Side-chain edits in a minibinder against a PAAR repeat-containing protein

The target is a PAAR repeat-containing protein from Burkholderiaceae, possibly a single domain of it: MKRFDIVKGDTTTAGGVVQRGDSGDLLNGREQAYENDPVMCPACGSVGVIKCDGPRHSMTGPDGRQAALSDDLCICKCEPHPKLIASQSTSYTEV

The starting design is a helical minibinder of 90 residues: SRRAMRNVARDVRELMERLEEVIREAERLGDDASGFREYLELLRELLRKGEAGELTYGEFHSAFRALARTIHRMVSDYKEMLRERRARAQ

Computed backbone of the complex, before any changes:
Amino acid sequence: MKRFDIVKGDTTTAGGVVQRGDSGDLLNGREQAYENDPVMCPACGSVGVIKCDGPRHSMTGPDGRQAALSDDLCICKCEPHPKLIASQSTSYTEV
Amino acid sequence: SRRAMRNVARDVRELMERLEEVIREAERLGDDASGFREYLELLRELLRKGEAGELTYGEFHSAFRALARTIHRMVSDYKEMLRERRARAQ
């Protein structure tokens, strides 16, 4: 099963948008996102944070947080929590 | 930064350990592990370069990501083959 890397500007199942990632870690020119990075969620009007969920292989960022993957959660006021959607399919991990 | 470089190095070492376990199992079962051993050597060289200061953080992290993607795919494929082989033996 492939899980795809998440970058700044990627969306959620509720139309949320990842607000930023790590400026020193670019994937095709876009900042790669990590756990606790902010997600603006218009569906509930809150700013959520990325929570890593499900199988993964360790990919640790510069401040010790794990890299976000497709289907990770946006912890906002929505119930159920929205899931992250990758905008690319060339960078992934096989779980 | 030194912390960022250490984070990548730790992840490289962790993957090397997992790949060594796969190699040991493959050899115990009489399977060809030469492809896994080639990637283990690539990880060793990557780690050496990263720790020697020969790479920027971006270069180190990007190279690790590319190797990890291939290694996990190879390991996943091998584990699937083992599951199929065991199912047929029953």

The site comprises the target loop from His57 to Gly64, a largely acidic patch (Asp5, Asp22, Asp25, Gln32 and Tyr34), and the strand from Tyr92 to Val95. Binder helix 1 initially lies along the loop, while helix 3 reaches all three regions. Nothing here has been measured: structures and effects on binding alike are predicted by a model. Each variant is built on the running best and compared with it, and edited residues always belong to the binder.

His61 to Arg is evaluated for its effect on binding, and the prediction is strongly favorable. The histidine, in helix 3, rests on target Met59. Arginine keeps that contact, reaches target Asp25 and hydrogen bonds to the backbone of target Thr60, while binder Tyr57 gains a hydrogen bond to target Asp22. A long, positive side chain plausibly suits this junction of loop and acidic patch, outweighing the bonds to the target backbone lost by binder Arg3 and Arg69. This variant becomes the running best.

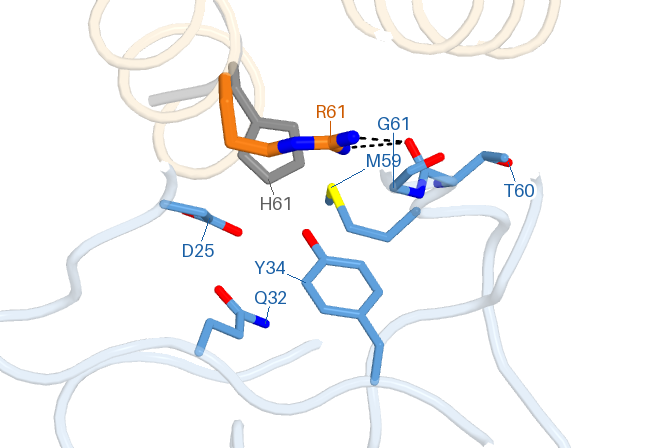
His61 to Arg beside target Asp25, Met59 and Thr60, with the old side chain gray, the new one orange and target residues blue. The close-ups each come from a single predicted structure, whose polar contacts are dashed; a bond that most other predictions lack is treated as absent in the text.

The Asn7 to Arg variant looks, in the model, like neither a better nor a worse binder than the running best. This helix 1 position stays against target Thr60 and exchanges a hydrogen bond to the target Gly61 backbone for contact with Gly64. The binder shifts, and its Arg61 gains salt bridges to target Asp22 and Asp25 but leaves Met59. Gains and losses may cancel, and the edit is not kept.

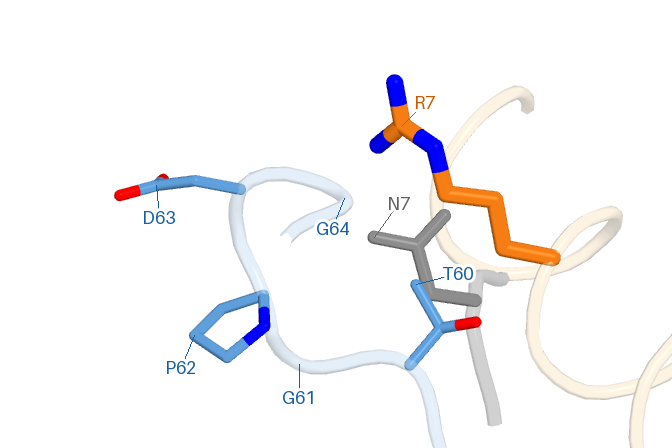
Asn7 to Arg beside the target loop from Thr60 to Gly64.

If Arg3 is changed to Asn, the binder is predicted to bind about equally well. Arg3, at the start of helix 1, forms a salt bridge with target Asp63, whereas asparagine only grazes target Pro62. Either that bridge is worth little or a new hydrogen bond from binder Arg73 to target Tyr92 compensates. Arg3 stays.

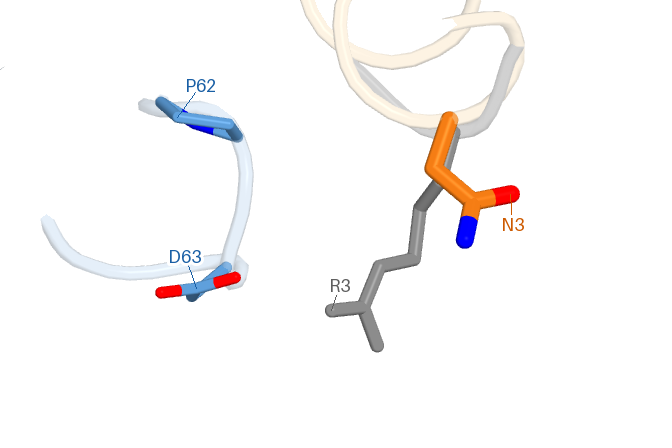
Arg3 to Asn beside target Pro62 and Asp63.

Asn7 to Arg and Ala68 to Lys are evaluated together, and the computed call is neutral. Arg7 touches target Thr60 and Gly64 and bonds to the target backbone at Pro62 instead of Gly61. In helix 3, Lys68 lies against target Met59, which alanine scarcely reaches, and hydrogen bonds to target Thr93. Binder Tyr57 and Arg69 lose contacts, perhaps offsetting these additions. The running best is unchanged.

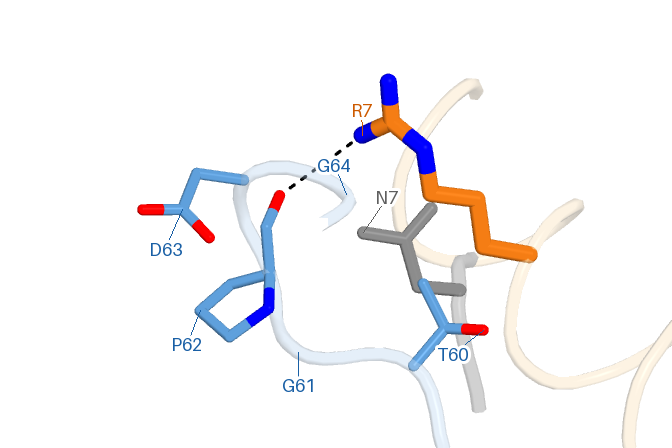
Asn7 to Arg with target Thr60, Pro62 and Gly64.

The Val8 to Ile variant looks like a far worse binder than the running best in the prediction. Val8, in helix 1, has no stable target contact, and isoleucine merely brushes target Thr60. Binder Arg61 gains a salt bridge to target Asp25 but loses its bond to the Thr60 backbone, and binder Tyr57 leaves target Asp22 and Gly24. The shape of isoleucine may disturb how the helices sit against the loop, although its own contacts do not explain so large an effect. The edit is dropped.

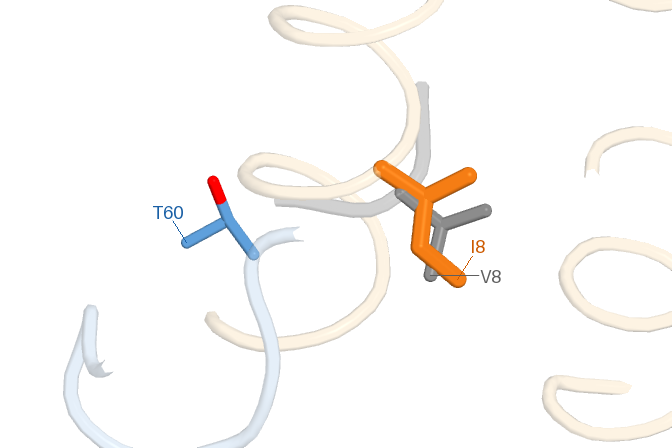
Val8 to Ile beside target Thr60.

If Arg18 to Tyr and Ala68 to Lys are made together, the binder is expected to bind better. Arg18, in helix 1, has no lasting partner, whereas tyrosine lies against target His57. Lys68 turns alanine's marginal contact into packing with target His57 and Met59 and a hydrogen bond to Thr93. Salt bridges also appear from binder Arg61 to target Asp22 and from binder Arg65 to target Asp5. Flanking the histidine with an aromatic ring and a long side chain may be what helps, but neither edit is tested alone. Both are carried forward.

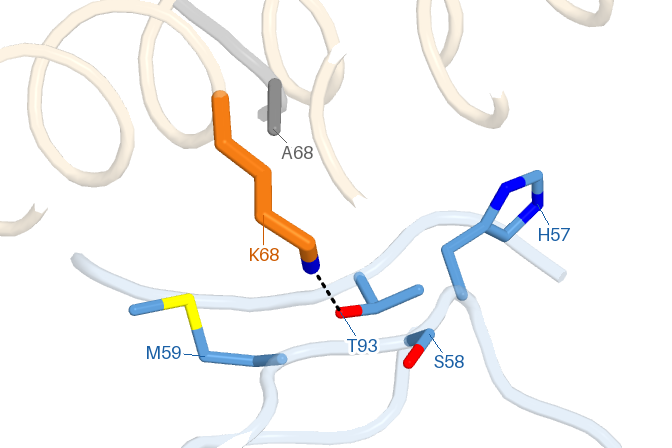
Ala68 to Lys among target His57, Met59 and Thr93.

Met5 to Arg is evaluated, and the predicted effect on binding is neutral. Neither side chain at this helix 1 position makes sustained contact with the target, so the added charge seems to have no partner there. Met5 is retained.

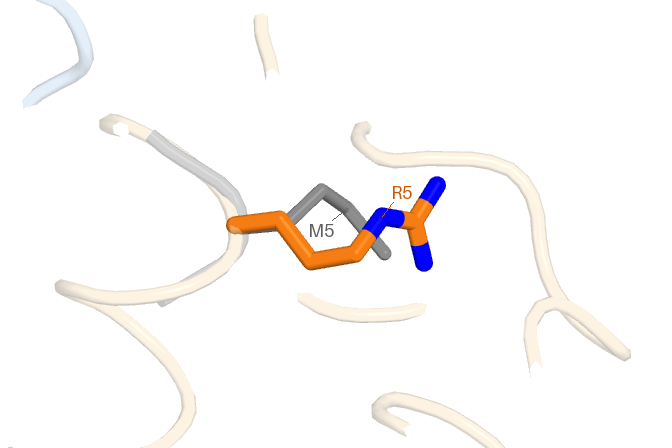
Met5 to Arg, with no target residue near enough to draw.

The Ser62 to Arg variant is modelled as no better and no worse a binder than the running best. Although it adjoins binder Arg61 in helix 3, neither serine nor arginine engages the target here. Successive helical residues point in different directions, which probably keeps the new charge from the acidic patch. The edit is not adopted.

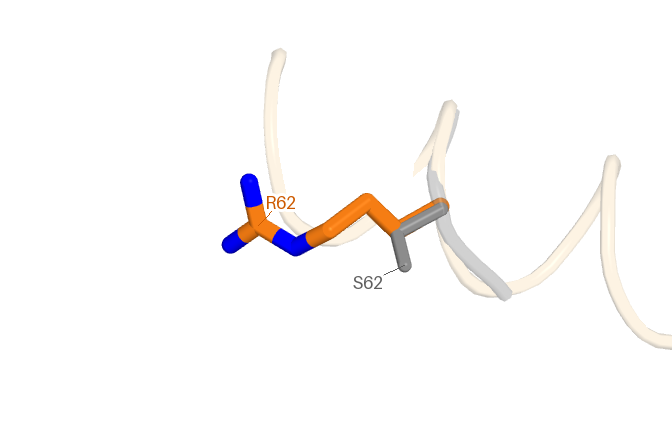
Ser62 to Arg, with no target residue close enough to show.

If Ala4 to Trp and Asp11 to Thr are both made in helix 1, the binder is predicted to bind far worse. Tryptophan makes fuller contact with target Pro62 than alanine does. Asp11 hydrogen bonds to the side chains of target Ser58 and Thr60 and to the Thr60 backbone; threonine touches the loop but keeps only the backbone bond. Binder Arg61 also loses its salt bridge to target Asp22. Removing the carboxylate is a plausible cause, though the bulky tryptophan may contribute. Neither edit is kept.

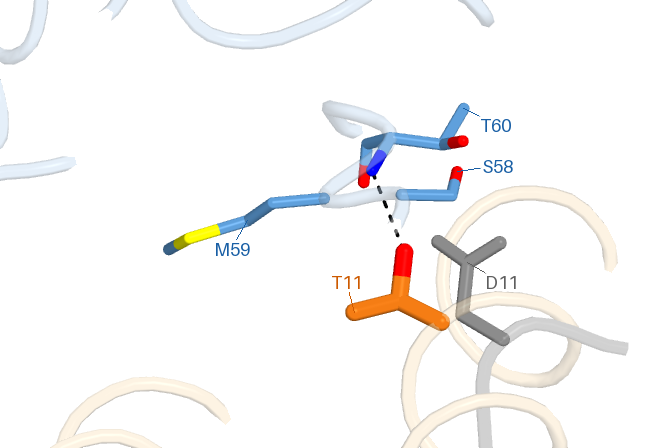
Asp11 to Thr beside target Ser58, Met59 and Thr60.

His72 to Met is evaluated for its effect on binding, and the model's call is neutral. His72, in helix 3, contacts target His57 and Thr93 and bonds to the Glu94 backbone. Methionine gives up that bond but extends its packing to target Tyr92 and Glu94, while binder Lys68 loses its bond to target Thr93. Broader packing may balance the polar losses. His72 remains.

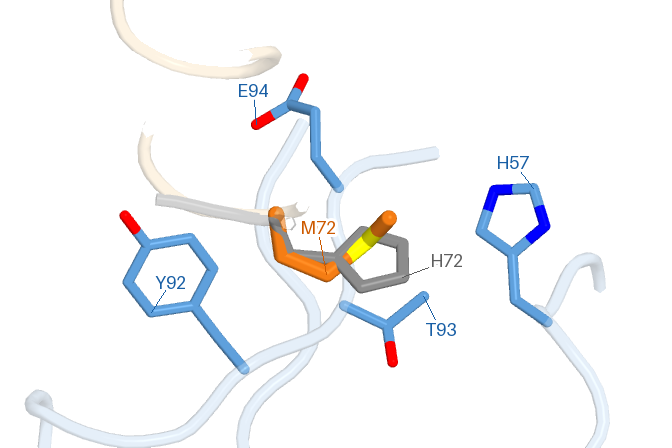
His72 to Met beside target His57, Tyr92, Thr93 and Glu94.

The Asp11 to Ser variant looks, by prediction, like a much worse binder than the running best. Serine still hydrogen bonds to target Ser58 but no longer to the side chain or backbone of Thr60. Binder Asn7 also leaves target Thr60, and binder Arg61 loses its bridge to target Asp22. This single edit suggests that a small hydroxyl cannot replace a carboxylate spanning both loop residues, which also fits the threonine result. Asp11 stays.

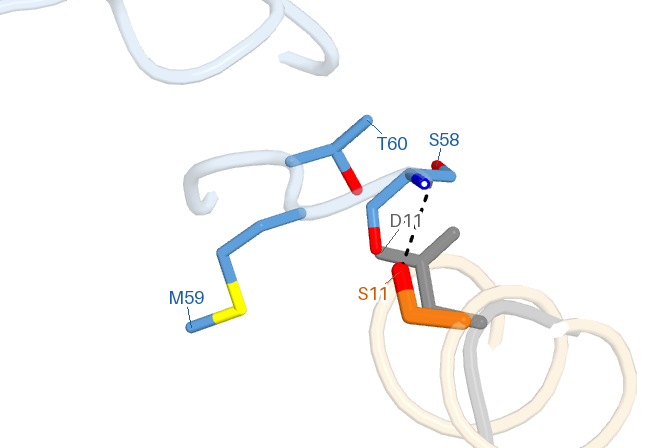
Asp11 to Ser beside target Ser58, Met59 and Thr60.

If Val8 is changed to Leu, the binder is predicted to bind better. Where valine has no persistent contact, leucine lightly touches target Met59 and Thr60. Binder Ala4 settles against target Pro62 and binder Arg65 against target Asp25, although binder Lys68 loses its packing with target His57. Leucine branches farther from the backbone than valine or isoleucine and generally suits helices better, so it may improve how helix 1 sits. This variant becomes the running best.

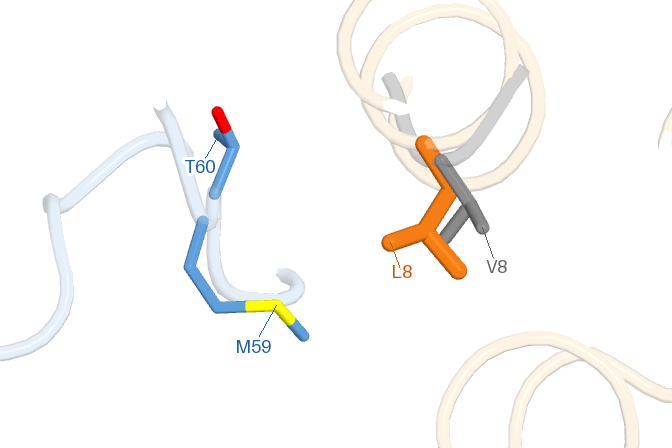
Val8 to Leu beside target Met59 and Thr60.

Glu14 to Asp and His72 to Ser are evaluated as a pair, and the prediction is unfavorable. Glu14, in helix 1, hydrogen bonds to the backbone of target Ser58, a contact the shorter aspartate lacks. Ser72 stays on the target strand, bonding to the backbone of Tyr92 instead of Glu94, but no longer touches target His57. Binder Lys68 also moves off target Met59. Reduced reach at either edited position could be responsible, and both edits are discarded.

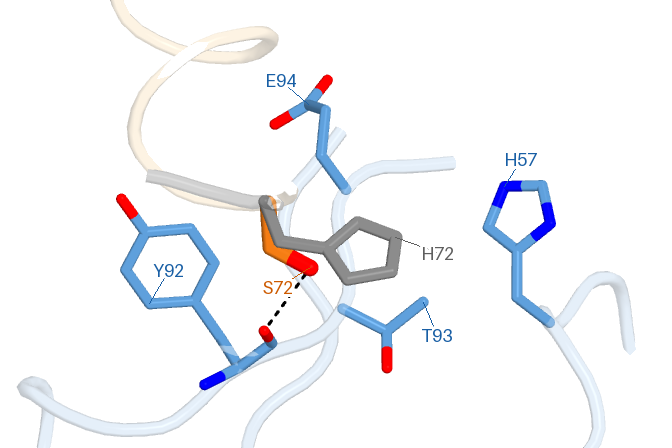
His72 to Ser beside target His57, Tyr92, Thr93 and Glu94.

The variant with Tyr57 to Phe and Arg69 to Asn, both in helix 3, looks about equal to the running best in predicted binding. Phenylalanine preserves the ring contact with target Pro62 and adds Gly61. Asparagine, like arginine, touches and hydrogen bonds to target Ser91. Each replacement seems to do its predecessor's job, despite some rearrangement of binder Arg65 and Lys68. Neither is carried forward.

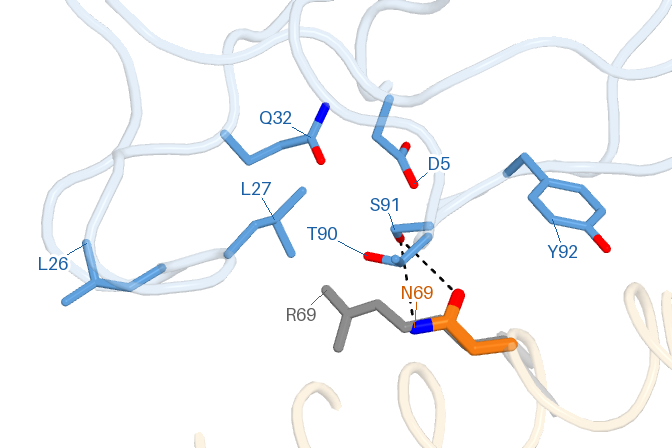
Arg69 to Asn near target Thr90, Ser91 and Tyr92.

If Ala4 to Glu and Ala52 to Arg are made, the binder is expected to bind about as well as before. Glu4 keeps alanine's contact with target Pro62 but brings a negative charge near target Asp63, and binder Tyr57 loses touch with that proline. Position 52, in helix 2, makes no regular target contact with either side chain. The pair offers no evident new attraction and is set aside.

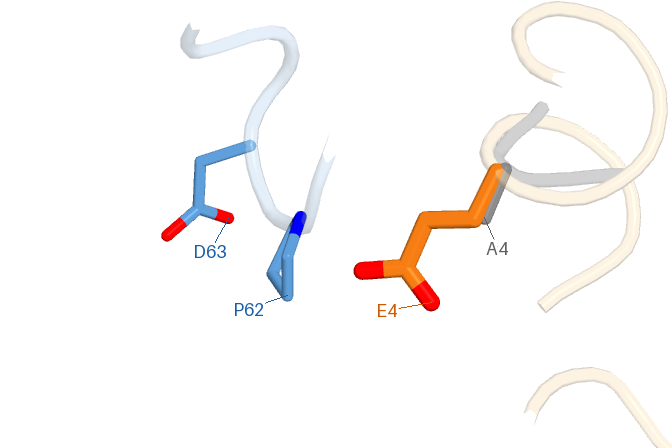
Ala4 to Glu beside target Pro62 and Asp63.

Arg73 to Tyr and Ser76 to Glu are evaluated together, and the predicted effect is strongly unfavorable. Both lie in helix 3, where position 73 only skims target Tyr92 before and after. Ser76 touches target Tyr92 and hydrogen bonds to Glu94; glutamate loses both interactions and lies against target Lys2 and Glu94. Binder Arg61 and Arg65 also lose contacts in the acidic patch. Repulsion between the glutamates is a reasonable inference, though the edits are not separated. Neither is kept.

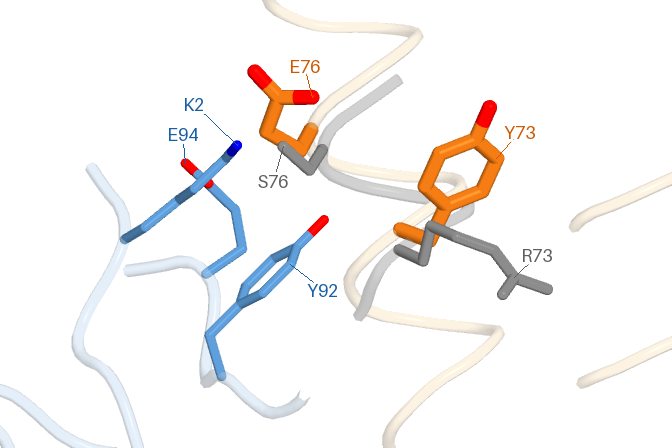
Ser76 to Glu and Arg73 to Tyr near target Lys2, Tyr92 and Glu94.

The best design overall carries Val8 to Leu, Arg18 to Tyr, His61 to Arg and Ala68 to Lys. Its interface is modelled with confidence, and it is predicted to bind far better than the starting design.

Its sequence is: SRRAMRNLARDVRELMEYLEEVIREAERLGDDASGFREYLELLRELLRKGEAGELTYGEFRSAFRALKRTIHRMVSDYKEMLRERRARAQ

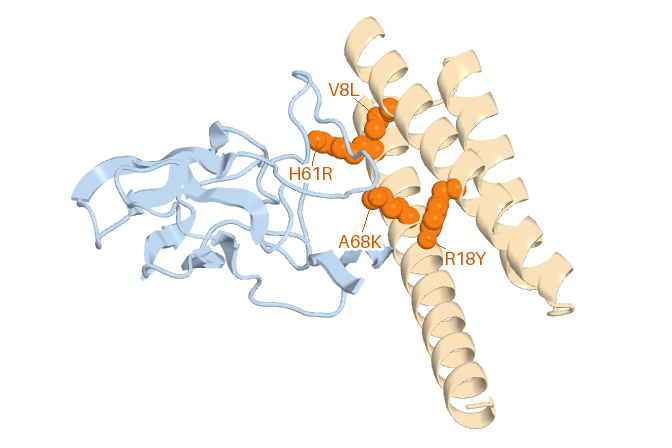
The final complex, with the target pale blue, the binder pale orange and side chains that differ from the start as orange spheres.

The predictions favor a binder that holds the target loop from His57 to Pro62 with two helices and presents positive charge to the acidic patch. In binder helix 1, this means aspartate at 11 to bond with target Ser58 and Thr60, leucine at 8, and possibly the reach of glutamate at 14. In helix 3, it means arginine at 61, which with binder Arg65 engages target Asp5, Asp22 and Asp25 and joins binder Phe64 around target Met59. Binder Tyr18 and Lys68 are favored as a pair around target His57 and Met59. Along the target strand, binder position 72 accepts histidine or methionine, and a small hydrogen-bonding residue appears to suit 76.

The predictions disfavor a small hydroxyl residue at binder position 11, isoleucine at 8, shortening 14 and 72 together, and tyrosine at 73 combined with an acid at 76 facing target Glu94. Arginine added at positions that do not engage the target brings no predicted gain.